# Side-chain swaps in an antibody against a Leptospira DUF167 protein

The starting design was an antibody Fv, a paired heavy and light variable domain, modelled against a helix and neighbouring loops of a DUF167 domain-containing protein from Leptospira.

Target: MKISIKVKANQKVQGLTFTSETECIAKLKSLPIKGKANQELVGLLAEHFGVTKKDIQIISGQLSNLKTVEILNLD

Starting design: VH: QVQLVQSGAEVKKPGASVKVSCKASGYTFTSRPIHWVRQAPGQGLEWMGWIDTGDGDTNYAQKVQGRVTMTADTSTSTAYMDLRSLRSDDTAVYYCARGFRRRSMNVWGQGTTVTVSS VL: DIVMTQTPLSLSVTPGQPASISCKSSQSLLYSDVGIFLYWYLQKPGQPPQLLIYEVSIRDSGVPDRFSGSGSGTDFTLKISRVEAEDVGIYYCMQASQTPYTFGQGTKVEIK

Computed backbone of the complex, before any changes:
């Protein structure tokens, strides 16, 4: 499954808000530096979807607040 | 069918260690975290932690932090929970459970009874 | 740690009658925009726990529609519209809003 994510880094409260089945706003506590926000995002999505982190793949937007993420091995 | 099969009952003395195994089948083992939950006799459920079976990352409940190690062997699709420095209040049934959406646990092992007595 | 408090701790029900179980958290479970991390598990006699309800109100696959969950904030309820013999066991609510995940004390449901 592929989802579009708008990331808001450096937030006081971590959270995911799905605006549709495939569109999400992600609030992250990490600063948007050296992949820390991406690591937090991957962990948060893994817990949300009930998969391991290897099954959360950022397929575009690695350096952008607008990302496409693929979730593998969903049942 | 998805299945978690645990090792057999253990009797231990205080100060010893126990290692419980949880063999997974019927799904991709490295795609779902494994949780460990215990239940003392006549008591409720206590979450102990989880392991990301894909990379070995763990999250332990503070109450057992420092005494517990959770590991995963991807070649055998088996998760392990090692609890050290056992006390009588560690007497419980220990369950493994497969993680599911939104931090739930949807498939549980049959449980492993660990008895700690002098 | 978030403390989960269930009432009643024991419930004796005539078959076919409704049952209701309350679960209260020591703090709000609305801190995440993702949803409310509140779950219900049933442990039948001699069995491991099984998932009934996730995210307050969503039934797991194969769970009969006589089970329903509701609530928000700190107050949550599981209802069984018509209790059947197979529904006996201990019901646990659980929060996963933050680690450690914590369970209520359990509510034993039995048939009169």
């Amino acid at each position: 499954m592929k989802i579009s994510i708008k990331v808001k880094a450096n937030q006081k409260v971590q959270g995911l808000t799905f605006t549709s089945e495939t569109e999400c706003i992600a609030k992250l506590k990490s600063l948007p530096i050296k992949g820390k926000a991406n690591q937090e995002l991957v962990g948060l999505l893994a817990e949300h979807f009930g998969v391991t982190k290897k099954d959360i793949q950022i397929i575009s937007g690695q350096l952008s607040n607008l990302k496409t993420v693929e979730i593998l091995n969903l049942d | 069918q998805v299945q978690l099969v645990q090792s057999g009952a253990e009797v231990k003395k205080p100060g010893a260690s126990v290692k419980v195994s949880c063999k997974a089948s019927g799904y991709t083992f490295t795609s779902r975290p494994i949780h460990w939950v215990r239940q003392a006799p006549g008591q409720g459920l206590e979450w102990m932690g989880w392991i990301d079976t894909g990379d070995g990352d763990t999250n332990y409940a503070q109450k057992v932090q420092g005494r517990v190690t959770m590991t995963a062997d991807t070649s055998t699709s088996t998760a392990y929970m090692d609890l050290r420095s056992l006390r009588s209040d560690d007497t419980a049934v220990y369950y493994c459970a497969r993680g599911f959406r939104r931090r739930s646990m949807n498939v549980w092992g049959q449980g492993t009874t660990v008895t700690v007595s002098s | 740690d978030i403390v989960m408090t269930q009432t009643p701790l024991s419930l004796s029900v005539t078959p076919g009658q409704p049952a209701s179980i309350s679960c209260k958290s020591s703090q709000s479970l609305l801190y995440s925009d993702v949803g409310i991390f509140l779950y219900w598990y049933l442990q039948k006699p001699g069995q491991p726990p099984q998932l009934l309800i996730y995210e307050v109100s969503i039934r797991d696959s194969g769970v009969p529609d006589r089970f329903s969950g509701s609530g928000s904030g700190t107050d949550f309820t599981l209802k069984i519209s018509r209790v059947e013999a197979e529904d006996v066991g201990i019901y646990y609510c659980m929060q996963a809003s933050q680690t450690p995940y914590t369970f209520g004390q359990g509510t034993k449901v039995e048939i009169k």

Every structure and outcome here was computed, with no binding experiment behind it. Numbering runs sequentially along each chain rather than by an antibody scheme, and binder residues are marked heavy or light.

In CDR-H1, heavy T30 and S31 hydrogen-bonded to target T52, while heavy P33 rested against target V51. In CDR-H2, heavy D52, D55 and D57 formed salt bridges with target K53. From CDR-H3, heavy R102 and R103 reached the target's helix at H48 and E47, and light D33 and V34 met target residues 15 to 17. Each mutant was built on, and compared with, the best design so far, called the incumbent.

## 1. Heavy G to Y at position 54

Given G to Y at heavy position 54, the mutant was expected to far surpass the starting design in binding, and it became the incumbent. Glycine had only grazed target T52 and K54, whereas tyrosine packed against T52, K53 and K54. Light F37 also gained contact with target H48, although heavy S31 lost its hold on target N73. Lysines have long hydrocarbon stems, and giving them a side chain to lie against probably helped.

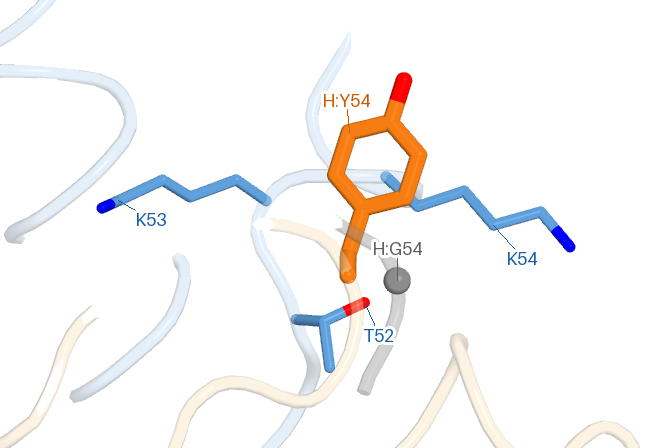
Heavy G to Y at position 54, with the old residue in gray, the new in orange and target T52, K53 and K54 in blue. The close-ups each come from a single predicted structure, whose polar contacts are dashed; the description keeps to bonds found in a majority of the models.

## 2. Heavy F to I at position 100

With F to I at heavy position 100, the binder was predicted to be weaker than the incumbent. Phenylalanine had brushed target F49, G50 and D75, while isoleucine settled against D75 alone. A branched hydrocarbon offers little to a charged aspartate, and the ring may have supported CDR-H3 better.

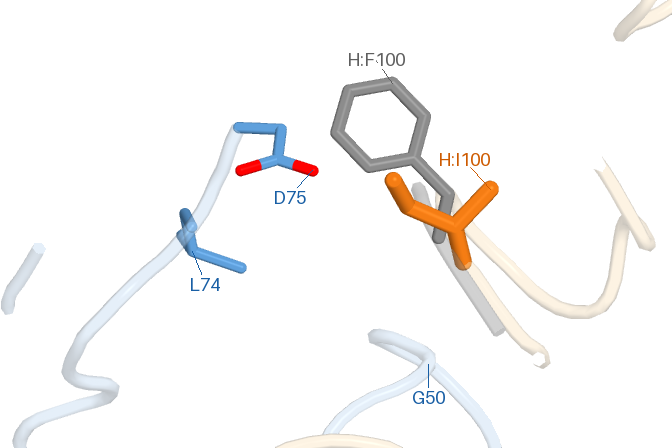
Heavy F to I at position 100, with target G50, L74 and D75.

## 3. Heavy R to D at position 101, light D to Q at position 33

Together, R to D at heavy position 101 and D to Q at light position 33 were computed to be strongly affinity-reducing. The arginine had lightly touched target F49 and D75, and the light-chain aspartate target L16 and T17. The mutant could not be placed reliably. An acid near target D75 might have been repelled, but neither swap was tested alone.

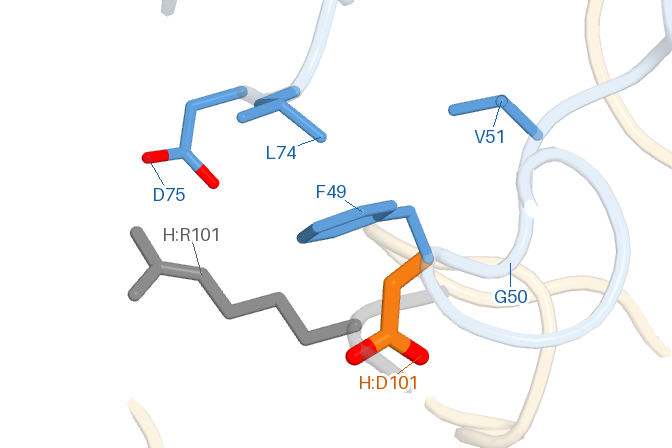
Heavy R to D at position 101, laid onto the earlier design's pose, with target F49, G50, V51, L74 and D75.

## 4. Heavy P to V at position 33, heavy R to N at position 101

The predicted verdict on P to V at heavy position 33 with R to N at heavy position 101 was greatly reduced binding. Proline had lain against target G50 and V51, and arginine had skimmed target F49 and D75. No dependable pose emerged, so the contacts could not explain the loss.

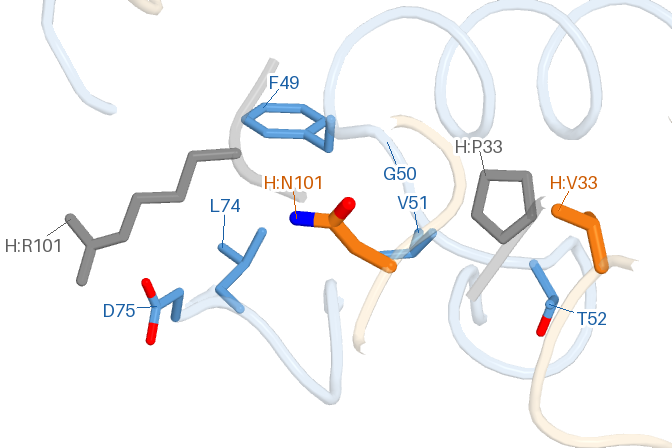
Heavy P to V at position 33 and R to N at position 101, with target F49 to T52, L74 and D75.

## 5. Heavy R to F at position 101, light V to I at position 34

The mutant with R to F at heavy position 101 and V to I at light position 34 was assessed, and the pair was predicted to be detrimental. Phenylalanine packed against target L74, replacing arginine's faint contacts. The light residue traded a glancing touch on target H48 for one on F18. Losing a positive charge near target D75 may have outweighed the new packing, though the blame could not be divided.

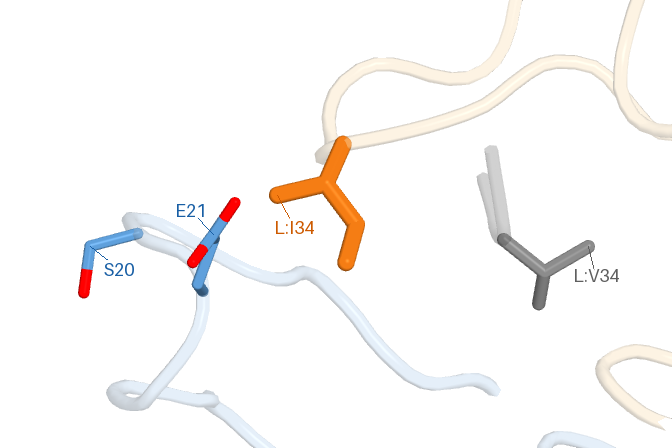
Light V to I at position 34, with the old binder laid onto the new pose beside target S20 and E21.

## 6. Heavy T to M at position 53

The modelling suggested that T to M at heavy position 53 greatly loosened binding relative to the incumbent. Threonine had scarcely reached target T52, and with methionine the pose was uncertain. Because this residue sat among the aspartates holding target K53, a longer side chain may have disturbed the shape of CDR-H2.

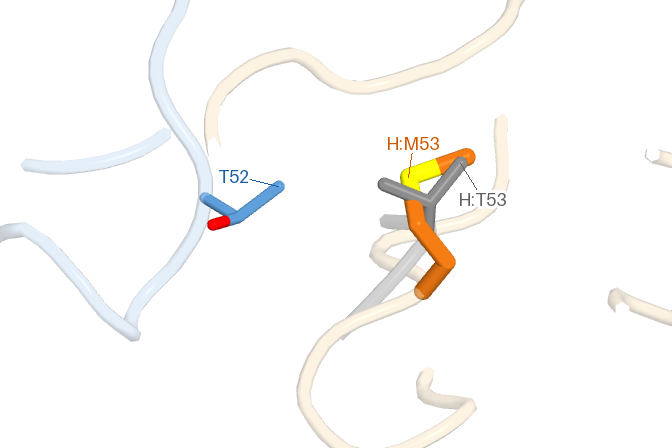
Heavy T to M at position 53, with target T52.

## 7. Heavy R to Y at position 103

Given R to Y at heavy position 103, the mutant was expected to fall far short of the incumbent in binding. Arginine had leaned on target E47, and tyrosine covered both E47 and H48. The wider contact apparently did not make up for replacing a flexible, positive side chain with a bulky neutral ring beside a glutamate.

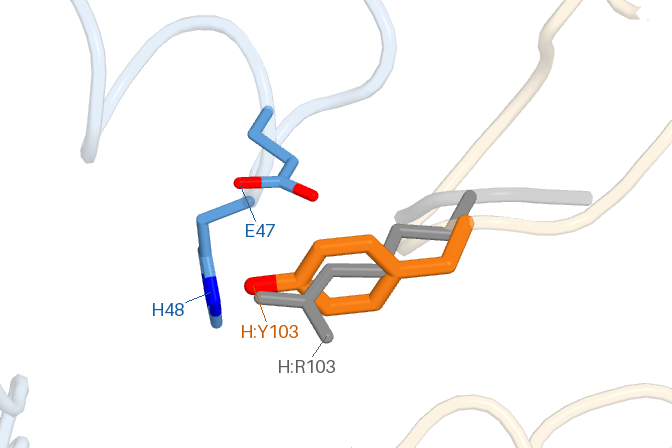
Heavy R to Y at position 103, with target E47 and H48.

## 8. Light D to K at position 33, light T to K at position 99

With D to K at light position 33 and T to K at light position 99, the binder was predicted to be stronger, and both swaps were carried forward. The old residues had made only marginal contact. Now light K33 lay against target T19, and light K99 packed against target E47 and formed a salt bridge with it. That charge pairing was a plausible cause, although no mutant isolated it.

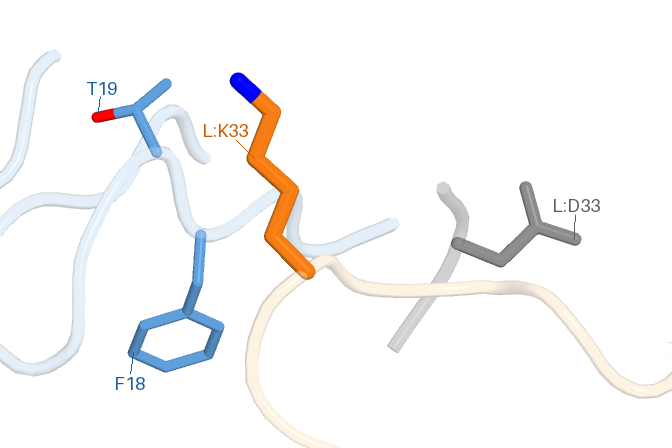
Light D to K at position 33, with the old binder laid onto the new pose beside target F18 and T19.

## 9. Heavy Y to W at position 54, heavy R to F at position 103

The combination of Y to W at heavy position 54 and R to F at heavy position 103 was computed to be sharply affinity-reducing. Tryptophan kept target K53 and K54 but lost T52. Phenylalanine spread over target E47, H48 and G50, giving up arginine's hydrogen bond to the E47 backbone. This echoed the tyrosine result at heavy position 103, though tryptophan may have contributed.

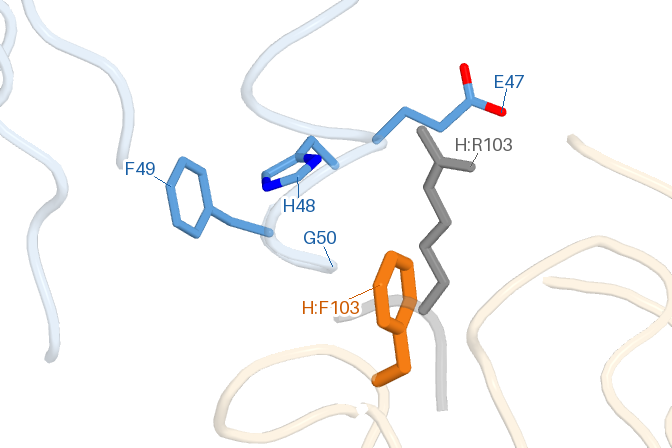
Heavy R to F at position 103, with target E47, H48, F49 and G50.

## 10. Heavy P to Y at position 33

The predicted verdict on P to Y at heavy position 33 was improved binding, making this the incumbent. Where proline had met target G50 and V51, tyrosine packed against E47, V51 and T52 and hydrogen-bonded to the E47 backbone. Heavy W50 gained a hydrogen bond to target E47 too. A ring with a polar tip seemed well suited to spanning the target's loop and helix.

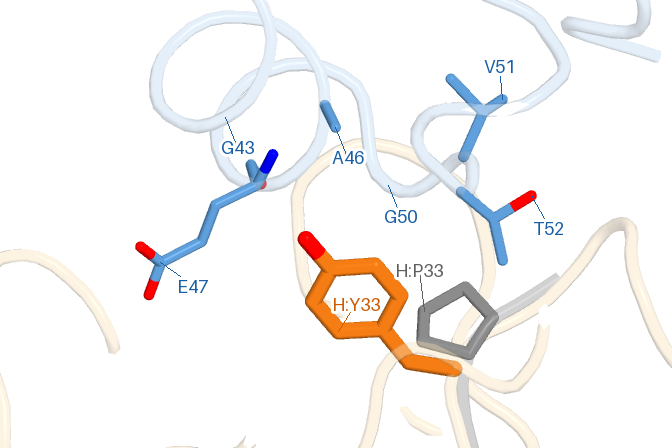
Heavy P to Y at position 33, with target G43, A46, E47, G50, V51 and T52.

## 11. Heavy Y to R at position 33

When Y to R at heavy position 33 was assessed, the swap was predicted to be detrimental. Arginine still touched target E47, but lost the backbone hydrogen bond and the packing against V51 and T52. The bond from heavy W50 to target E47 also vanished. Opposite charge appeared to be no substitute for fit.

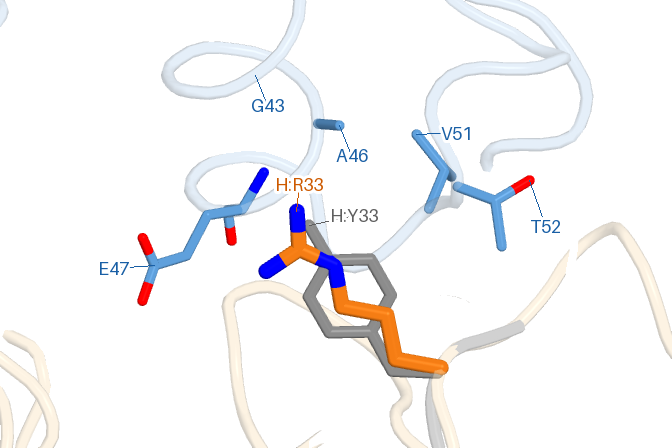
Heavy Y to R at position 33, with target G43, A46, E47, V51 and T52.

## 12. Heavy Y to M at position 33

The modelled complex suggested that Y to M at heavy position 33 loosened binding, so tyrosine stayed. Methionine rested on target A46 instead of E47, V51 and T52. Lacking both the flat ring and the hydroxyl, it probably could not reproduce tyrosine's blend of packing and hydrogen bonding.

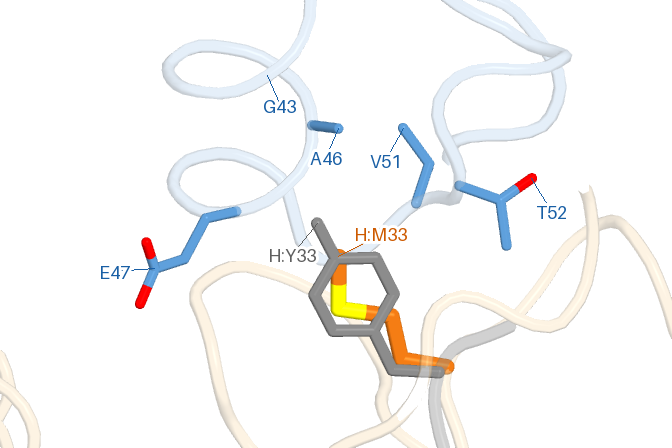
Heavy Y to M at position 33, with target G43, A46, E47, V51 and T52.

## 13. Heavy R to H at position 103, light Y to L at position 31

Given R to H at heavy position 103 and Y to L at light position 31, the mutant was expected to roughly equal the incumbent in binding, and neither swap was kept. Histidine preserved the hydrogen bond to the target E47 backbone while shifting its packing to G50. Leucine lost tyrosine's contact with target H48, and heavy Y33 let go of target E47. Histidine's smaller, polar ring may explain why it seemed tolerated.

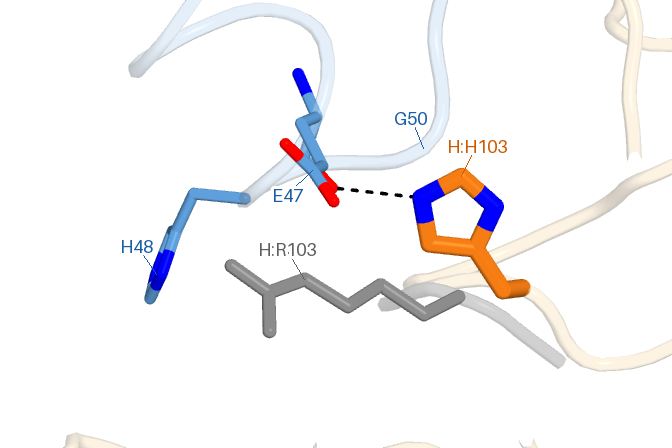
Heavy R to H at position 103, with target E47, H48 and G50.

## 14. Heavy S to N at position 31, heavy M to R at position 105

With S to N at heavy position 31 and M to R at heavy position 105, the binder was predicted to be stronger and became the incumbent. Asparagine retained serine's hydrogen bonds to target T52 and K54 and added packing against N73. Neither residue at heavy position 105 made lasting target contact. Yet heavy R101 now bonded to the backbone of target E47 and H48, while heavy F100 left target D75. The new arginine may have rearranged CDR-H3 indirectly, but the credit belonged to the pair.

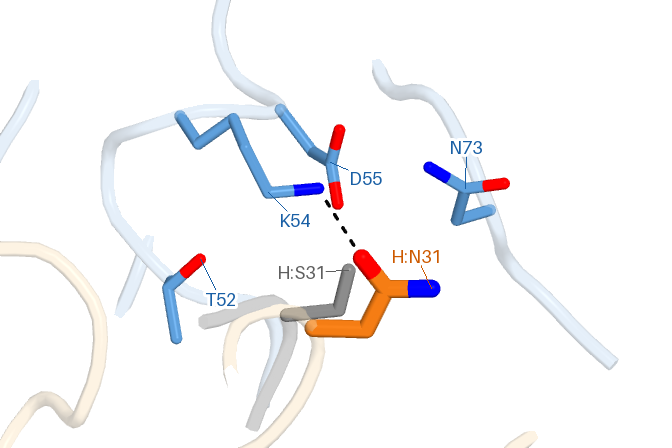
Heavy S to N at position 31, with target T52, K54, D55 and N73.

## 15. Heavy Y to D at position 54, light V to P at position 34

Together, Y to D at heavy position 54 and V to P at light position 34 were computed to be about affinity-neutral, and the incumbent stood. Aspartate kept the packing against target K54 but not T52, and proline lost valine's contact with target F18. Heavy D52 gained a salt bridge to target K53. Attraction to the lysines may have offset the lost packing, suggesting that a ring was not essential.

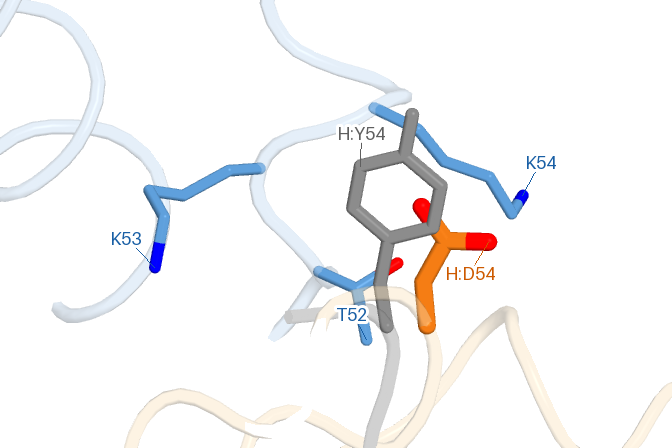
Heavy Y to D at position 54, with target T52, K53 and K54.

## The best design and what the target wanted

Mutant 14 was the best overall, with predicted binding far better than the start. It carried heavy N31, Y33, Y54 and R105, together with light K33 and K99.

Final design: VH: QVQLVQSGAEVKKPGASVKVSCKASGYTFTNRYIHWVRQAPGQGLEWMGWIDTYDGDTNYAQKVQGRVTMTADTSTSTAYMDLRSLRSDDTAVYYCARGFRRRSRNVWGQGTTVTVSS VL: DIVMTQTPLSLSVTPGQPASISCKSSQSLLYSKVGIFLYWYLQKPGQPPQLLIYEVSIRDSGVPDRFSGSGSGTDFTLKISRVEAEDVGIYYCMQASQKPYTFGQGTKVEIK

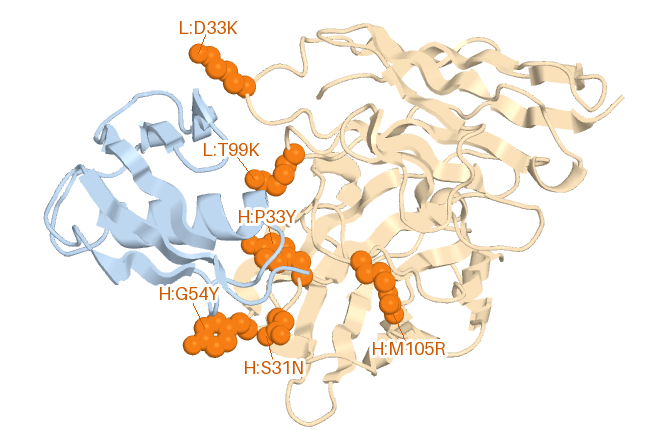
The final complex, with the target in pale blue, the binder in pale orange and side chains that differ from the start as orange spheres.

Along the target's T52 to K54 loop, the predictions favored hydrogen bonds from heavy positions 30 and 31, with aspartates at heavy 52, 55 and 57 holding target K53. Heavy 54 did better with a side chain reaching target K54: tyrosine, or possibly aspartate. Around target E47 and H48, they favored tyrosine at heavy 33, supported by heavy W50, and positive residues at heavy 101 and light 99, although the evidence for those two came from paired swaps. Heavy 103 suited arginine, or perhaps histidine, even though it finally lay by target L74 and D75.

The predictions argued against tyrosine or phenylalanine at heavy 103, replacing heavy R101, arginine or methionine at heavy 33, methionine at heavy 53 and isoleucine at heavy 100. Extra packing tended to pay when the nearby charge pairing was preserved, and a residue that hardly touched the target was not necessarily safe to change.